The starting design was a nanobody (VHH) modelled against a bacterial DUF3303 domain-containing protein, where it lay across a helix, the loop after it and the adjoining strand.

Target sequence: MKYVVTWRERPTGSAAEYEAAQKRVLDVFSDWQMPESLTFHQFVVRLGEFGGYAVIDTDEPADLQYLTTVFAAFTFTVEPVMDVVDAVAAEMRGIQYRDAR

Starting design: QVQLQESGGGLEQPGGSLRLSCATSGVTFDVYKLGWYRQAPGKQRELVATFILRDLIKYADFVEGRFTISRDNAKNTVYLQMNGLRPEDTAVYYCHAFGAPLGTRDIRSYWGQGTQVTVSS

Folding the sequences together gives this model.
Amino acid sequence: MKYVVTWRERPTGSAAEYEAAQKRVLDVFSDWQMPESLTFHQFVVRLGEFGGYAVIDTDEPADLQYLTTVFAAFTFTVEPVMDVVDAVAAEMRGIQYRDAR
Amino acid sequence: QVQLQESGGGLEQPGGSLRLSCATSGVTFDVYKLGWYRQAPGKQRELVATFILRDLIKYADFVEGRFTISRDNAKNTVYLQMNGLRPEDTAVYYCHAFGAPLGTRDIRSYWGQGTQVTVSS
């Protein structure tokens, strides 16, 4: 199943605190064993900030909960999504049901 | 198709040296992570050394300057030079990549089968 994962830095009060968070995240990432269930279709950052977007496919959503817990310097939203072709096919089934009434 | 194949493990004495090699194929070489983890019996797998992104290198604290990670991009191979070996370095050493197969943007975690390093006590 496909998810849009958005992360944002937690608010900090200084450039020094911001730099410390960046270094700590890099250290966590350097030794982190990413679950094999995760495929990143997109992995991008928002310009000018310490945050970004990932489009992640997995059949183990518990591994997303694990990921968001490991990277505690960020806040996350995780939104289930589907490919537009599959979404339209499901919508057409619902429309056809309604139209037949 | 992504392949990671480790070699160079074996039996060594304390203070000895080994050079591990990981031949990589089918992966974009400079993507996110490429390096080495190890797992001793009954322990969790732990980082040894890795390239991060392009050219950043991270060593685990226990390495204490004894190991050096390097790579040869022309041969698609990453190396771990292990000097000053200790009995506690006994483990299976795994090559790990976090990257995309050639011709795709799909980023995944890949592991080799591992190579045994044994340092006699």

Every structure and change in binding described here came from a computational model judging predicted interfaces, and none was measured. Numbering is sequential along each chain, with no antibody scheme applied.

The binder's CDR2 covered the helix, with I52 against target F29 and S30, L56 against target L26, and K58 in a salt bridge with target D27. From CDR1, K33 hydrogen-bonded to the target backbone at F29, S30 and W32, while Y32 rested on target F43. Framework residues Y37, R45, L47 and W111 lined target D31, Q33 and E36. CDR3 ran along the loop and strand, its I107 pairing backbone to backbone with target F40. Each round altered the template, meaning the best design so far.

Round 1 replaced K with Y at position 33 in CDR1, and the variant was predicted to bind far worse. The lysine had bonded to the target backbone where the helix ends, a natural place for an ammonium group among exposed carbonyls. The tyrosine variant could not be placed reliably, so the loss of that fit is only an inferred cause.

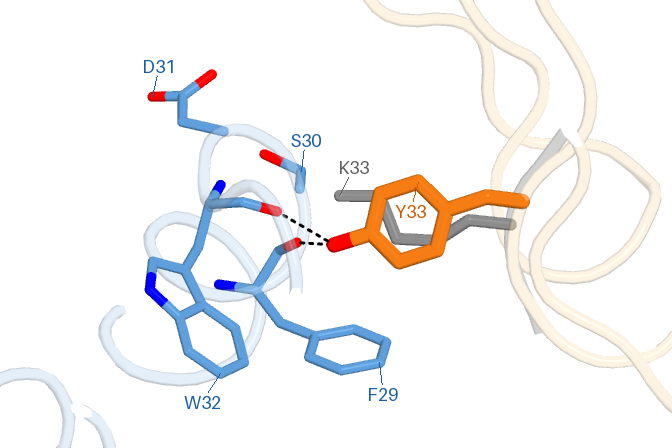
K to Y at position 33, with the old side chain gray, the new one orange, and target F29, S30, D31 and W32 blue. Each close-up shows one of several predicted models, with close polar atoms joined by dashes; the text goes by what most predictions agree on, which may be fewer bonds.

In round 2, R to F at position 108 in CDR3 was evaluated, and the prediction was strongly unfavorable. Arginine had hydrogen-bonded to target T39 and the backbone of target E36. Phenylalanine still lay against T39 but made neither bond, and binder W111 lost its contact with E36. The site appeared to need a hydrogen-bond donor more than bulk.

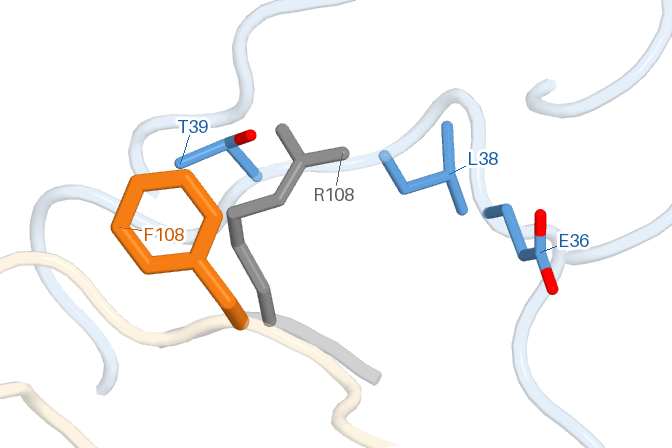
R to F at position 108, beside target E36, L38 and T39.

Round 3 changed D to G at position 55 in CDR2 and I to L at position 107 in CDR3, and predicted binding improved. Position 55 had no steady target contact in either form. Leucine kept the backbone bond to target F40 and the packing against target F40 and F43. The contacts did not explain the gain or show which replacement produced it. Both entered the template.

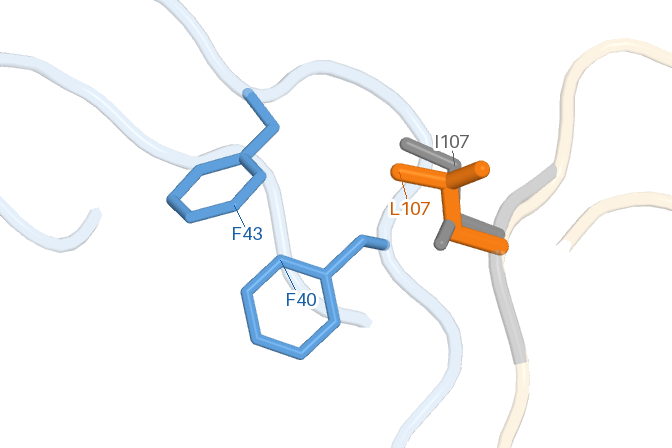
I to L at position 107, beside target F40 and F43.

The round 4 variant, T to Q at position 50 in CDR2, was predicted to bind worse. Threonine had only grazed target S30, whereas glutamine reached its backbone with a hydrogen bond, and binder W111 gained one to target E36. However, binder K33 lost its own bond to S30, and binder Y37 let go of target D31. The new bond seemed to come at its neighbors' expense.

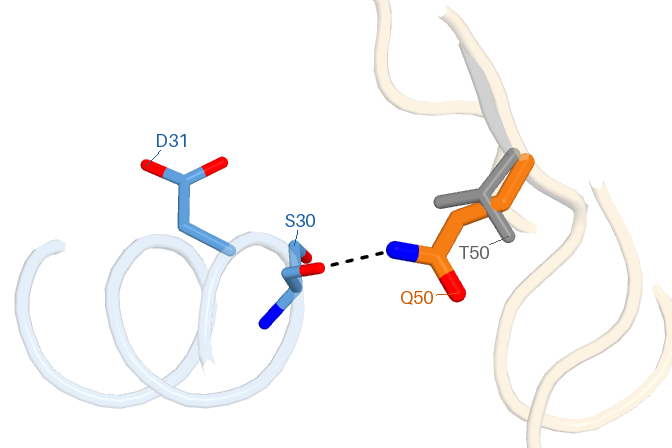
T to Q at position 50, with target S30 and D31.

Round 5 tested S to E at position 109 in CDR3, and the computed call was strongly unfavorable. Both residues lay against target M34 and bonded to its backbone. Elsewhere, binder L56 gained contact with target L26, and binder W111 lost contact with target E36. These small shifts hardly explained the drop, though a longer, acidic side chain near E36 may have brought crowding or repulsion.

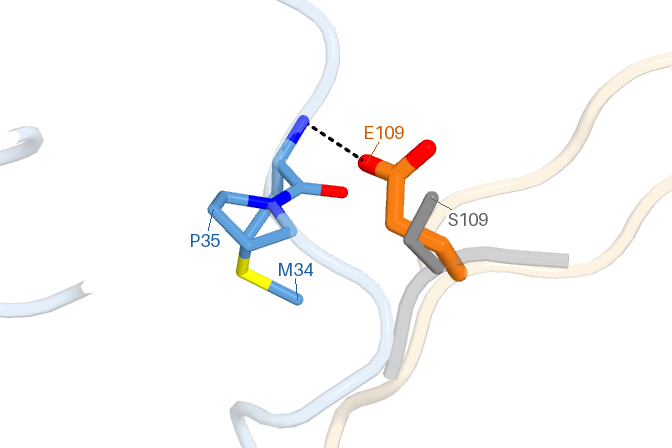
S to E at position 109, with target M34 and P35.

Round 6 changed I to S at position 52 in CDR2, and a large loss of predicted binding followed. Isoleucine had covered target F29 and S30 on the helix. No dependable pose emerged for the variant, but a small polar serine would plausibly leave that aromatic ring poorly covered.

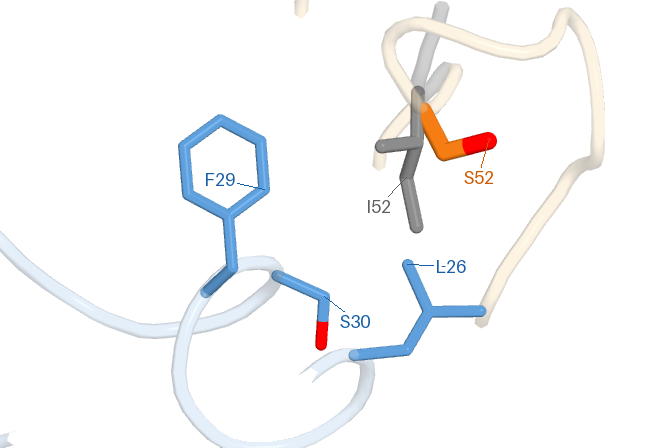
I to S at position 52, laid onto the template's pose beside target L26, F29 and S30.

The round 7 variant, F to I at position 98 in CDR3, was predicted to bind better and became the template. Phenylalanine had touched target F29, M34, F40 and F43. Isoleucine kept only F29 and M34, and binder K33 lost its bond to the F29 backbone. Since the design improved while shedding contacts, a compact branched side chain may simply have fitted this hydrophobic patch more comfortably than a ring.

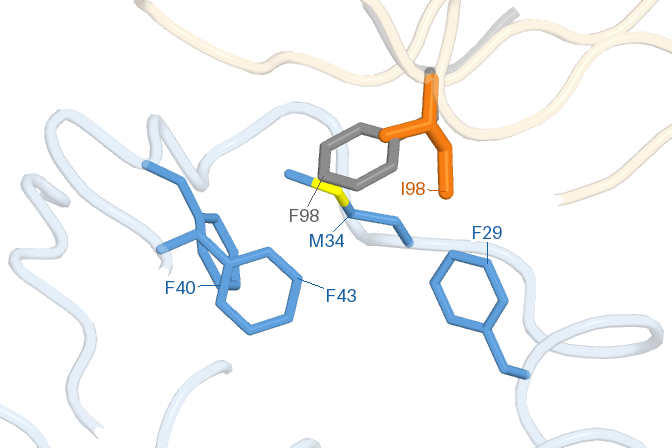
F to I at position 98, among target F29, M34, F40 and F43.

Round 8 evaluated T to I at position 50 in CDR2 with D to G at position 106 in CDR3, and the prediction was unfavorable. Threonine sat against target S30 in this template, but isoleucine hardly reached it. Glycine gave up the aspartate's hydrogen bond to target H41 and most of its contact with target T39. Target F29 also lost binder I52 and I98 while regaining K33. The cost could not be assigned to either replacement.

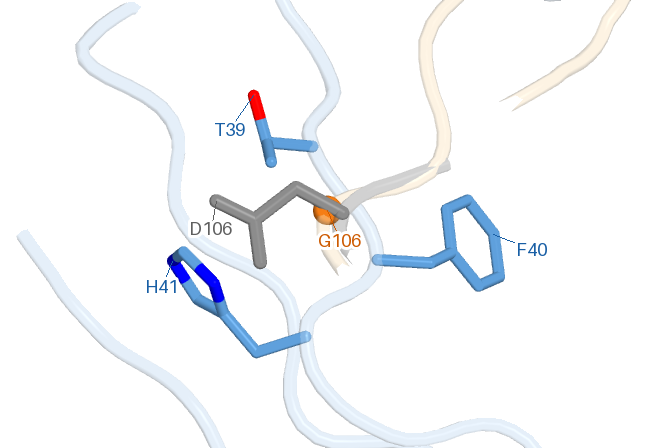
D to G at position 106, beside target T39, F40 and H41.

Round 9 changed Y to F at position 32 and K to W at position 33, both in CDR1, and modelled binding fell sharply. Position 32 stayed against target F43. Tryptophan lay on target F29 and S30 and kept the bond to the S30 backbone, but not the one to target W32. Binder Y37 also lost its bond to W32, and binder I52 and I98 came off F29. The large ring may have displaced them, although it was not tested alone.

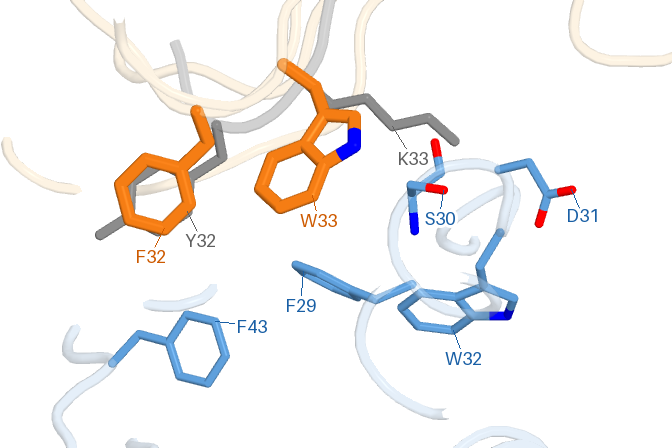
Y to F at position 32 and K to W at position 33, with target F29, S30, W32 and F43.

The round 10 variant, K to Y at position 58 in CDR2 and R to V at position 108 in CDR3, was expected to bind worse. Tyrosine traded the salt bridge with target D27 for a hydrogen bond and packing. Valine touched target T39 without arginine's bonds to T39 and target E36, though binder S109 gained contact with E36. Each replacement removed a positive charge near an acidic residue, so either could have hurt.

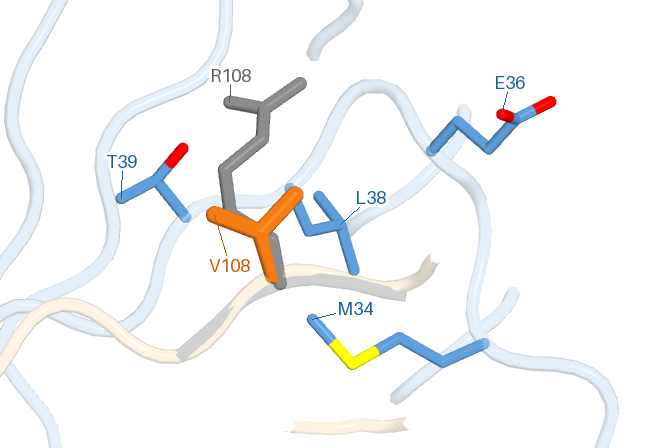
R to V at position 108, with target M34, E36, L38 and T39.

Round 11 paired I to F at position 98 with S to D at position 109, both in CDR3, and the computed verdict was strongly unfavorable. Phenylalanine still met target F29 and M34, while aspartate kept the bond to the M34 backbone but lost the packing. Binder K33 and Y37 lost bonds to target S30 and W32 respectively, with K33 engaging F29 instead. The pair undid an earlier gain and again put an acid at 109, so both probably contributed.

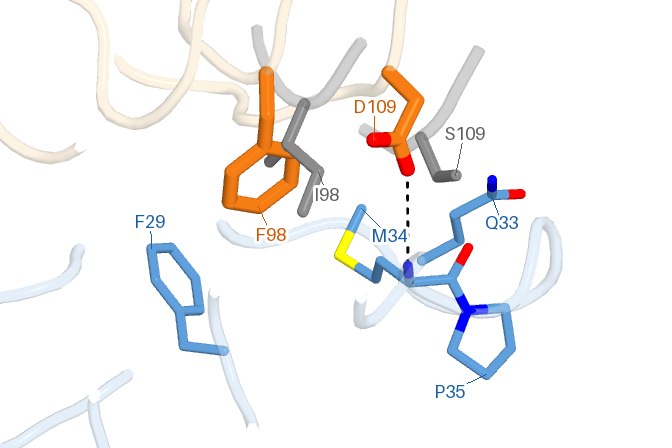
I to F at position 98 and S to D at position 109, with target F29, Q33, M34 and P35.

Round 12 changed L to F at position 53 and L to I at position 56, both in CDR2, and predicted binding was enhanced. In the template, L53 had touched only target F29, and L56 had no steady partner. Phenylalanine spanned target L26 and F29, and isoleucine also reached L26, although binder K33 stopped packing against target S30. Fuller cover of the helix's hydrophobic face was the likely benefit, and both replacements were carried forward.

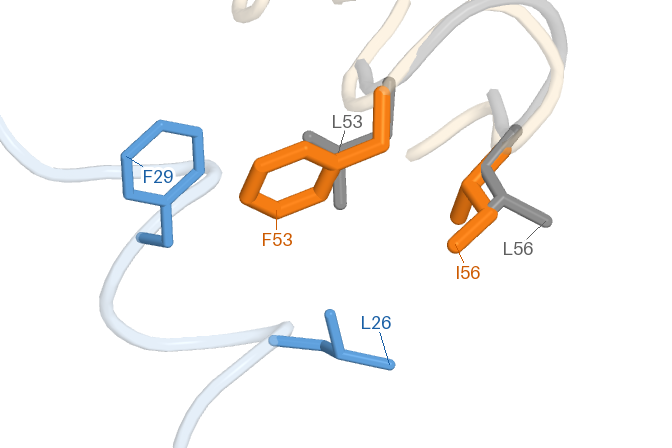
L to F at position 53 and L to I at position 56, beside target L26 and F29.

The round 13 variant, F to L at position 53 in CDR2 and L to S at position 107 in CDR3, was predicted to bind worse. Leucine left target F29 and only brushed target L26. Serine preserved the backbone pairing with target F40, which needs no particular side chain, but lost the packing against target F40 and F43. Hydrophobic cover thinned at both sites, and either loss could have mattered.

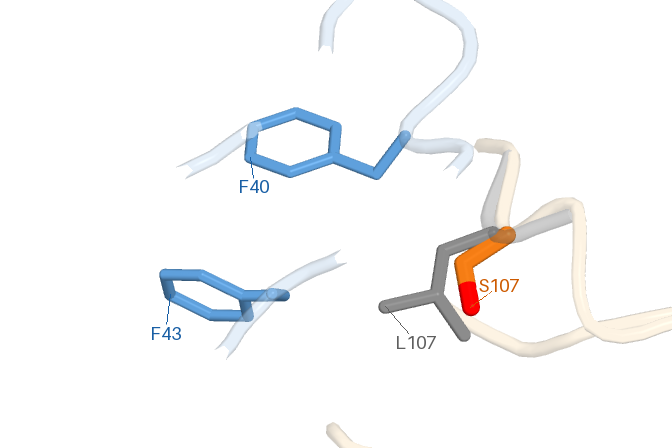
L to S at position 107, beside target F40 and F43.

In round 14, K to R at position 33 in CDR1 was evaluated, and the modelled effect was unfavorable. Lysine had bonded to the backbone of target S30 and W32. Arginine bonded to target F29 and W32 and lay against F29 and S30, while binder R45 lost its packing with target Q33. Positive charge alone was apparently insufficient, suggesting that lysine's compact tip suited the helix end.

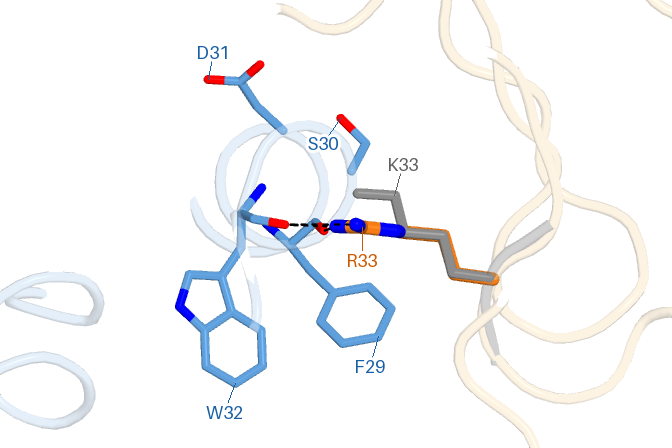
K to R at position 33, with target F29, S30, D31 and W32.

Round 15 changed I to N at position 98 and S to N at position 109, both in CDR3, and predicted binding was severely impaired. N98 scarcely touched target F29 and M34, which isoleucine had covered. N109 held on to M34 but lost target E36, and binder R45 and T50 also lost packing. A polar amide facing hydrophobic residues was a plausible cause, though the two replacements were not separated.

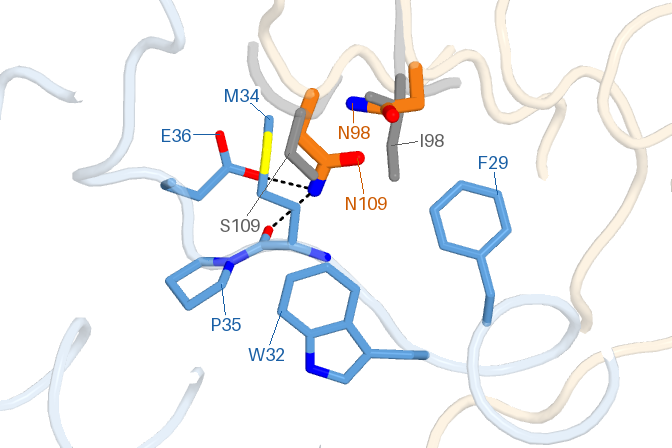
I to N at position 98 and S to N at position 109, with target F29, M34 and E36.

The round 16 variant, R to K at position 108 and S to A at position 109 in CDR3, was predicted to bind about as well, and the template stayed unchanged. Lysine reproduced arginine's bonds to target E36 and T39. Alanine remained against target M34, without the backbone bond or the contact with E36. Unless the effects cancelled, small size at 109 seemed to matter more than the hydroxyl.

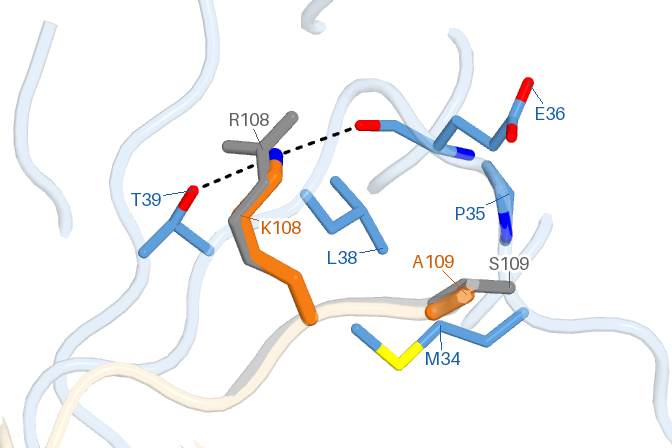
R to K at position 108 and S to A at position 109, with target M34, E36 and T39.

Round 17 evaluated R to N at position 105 in CDR3, and the computed call was neutral. Arginine had only skimmed target F40, H41 and Q42, and asparagine likewise skimmed F40 and H41. This peripheral side chain appeared to contribute little, and the replacement was not kept.

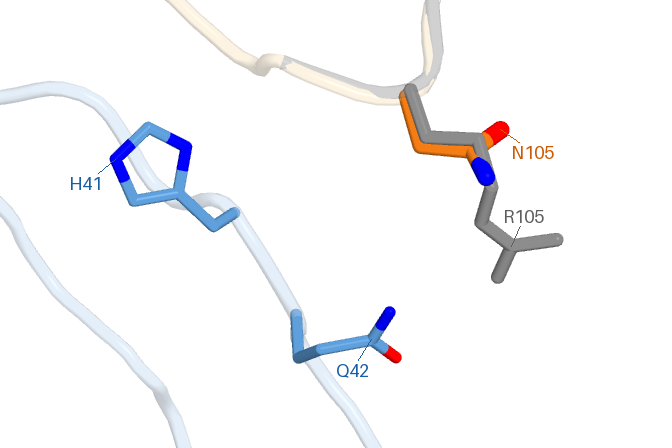
R to N at position 105, near target H41 and Q42.

Round 18 changed H to D at position 96 and I to E at position 98, both in CDR3, and predicted binding dropped steeply. Histidine had lightly touched target W32 and M34, and isoleucine had sat against target F29 and M34. The variant had no trustworthy pose to inspect, but burying acids beside these nonpolar residues would be expected to cost a great deal.

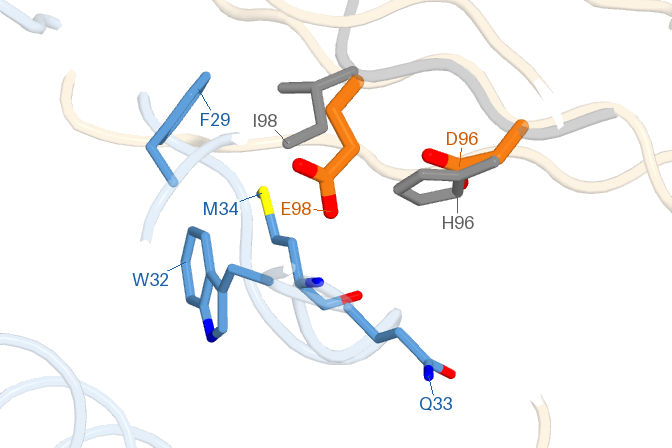
H to D at position 96 and I to E at position 98, laid onto the template's pose with target F29, W32, Q33 and M34.

The round 19 variant, F to L at position 53 in CDR2 and D to E at position 106 in CDR3, was predicted to bind worse. Glutamate retained the contact with target T39 and the bond to target H41, and added packing against H41. Leucine again lost target F29 and nearly lost target L26. That made position 53 the likelier cause, although it was never reverted alone.

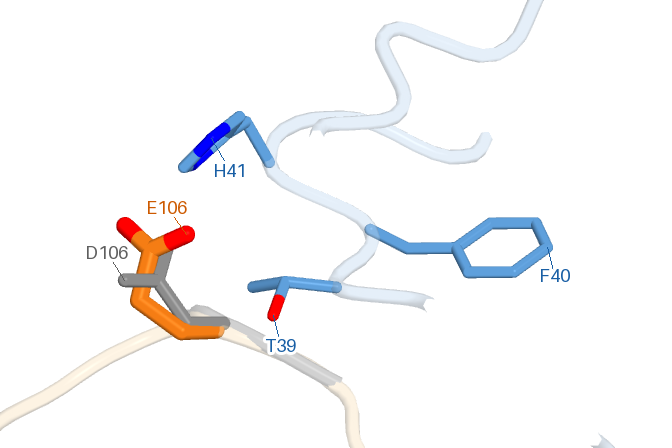
D to E at position 106, beside target T39, F40 and H41.

The best design overall was the template from round 12. It carried D to G at position 55, I to L at position 107, F to I at position 98, L to F at position 53 and L to I at position 56. It was predicted to bind far better than the start, with a confidently modelled interface.

Final design: QVQLQESGGGLEQPGGSLRLSCATSGVTFDVYKLGWYRQAPGKQRELVATFIFRGIIKYADFVEGRFTISRDNAKNTVYLQMNGLRPEDTAVYYCHAIGAPLGTRDLRSYWGQGTQVTVSS

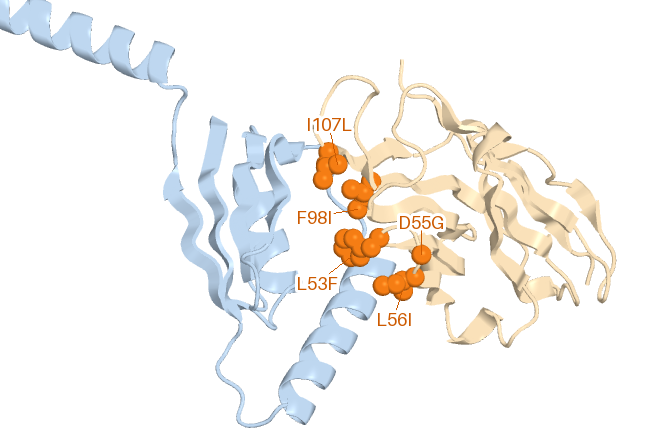
The final complex, with the target pale blue, the binder pale orange and the side chains that differ from the start as orange spheres.

The predictions favored a binder that covered the target's hydrophobic L26, F29, M34, F40 and F43 with well-fitted nonpolar side chains. On the binder, that meant I52, F53 and I56 over the helix, isoleucine in preference to phenylalanine at 98, and L107 along the strand. Of the gains, only the one at 98 was isolated. Around this core, the predictions favored lysine at 33 for the backbone at the helix end, arginine or lysine at 108 for target E36 and T39, and a small residue at 109. The best design also kept binder K58 on target D27, binder D106 on target H41, and the framework contacts of Y37, R45, L47 and W111, which were never replaced.

The predictions argued against aromatic residues or arginine at binder position 33, polar or acidic residues at 52 and 98, nonpolar residues at 108, and acids at 109. They also gave no reason to chase extra contacts for their own sake, since a new hydrogen bond at 50 came with weaker predicted binding and a smaller footprint at 98 came with stronger.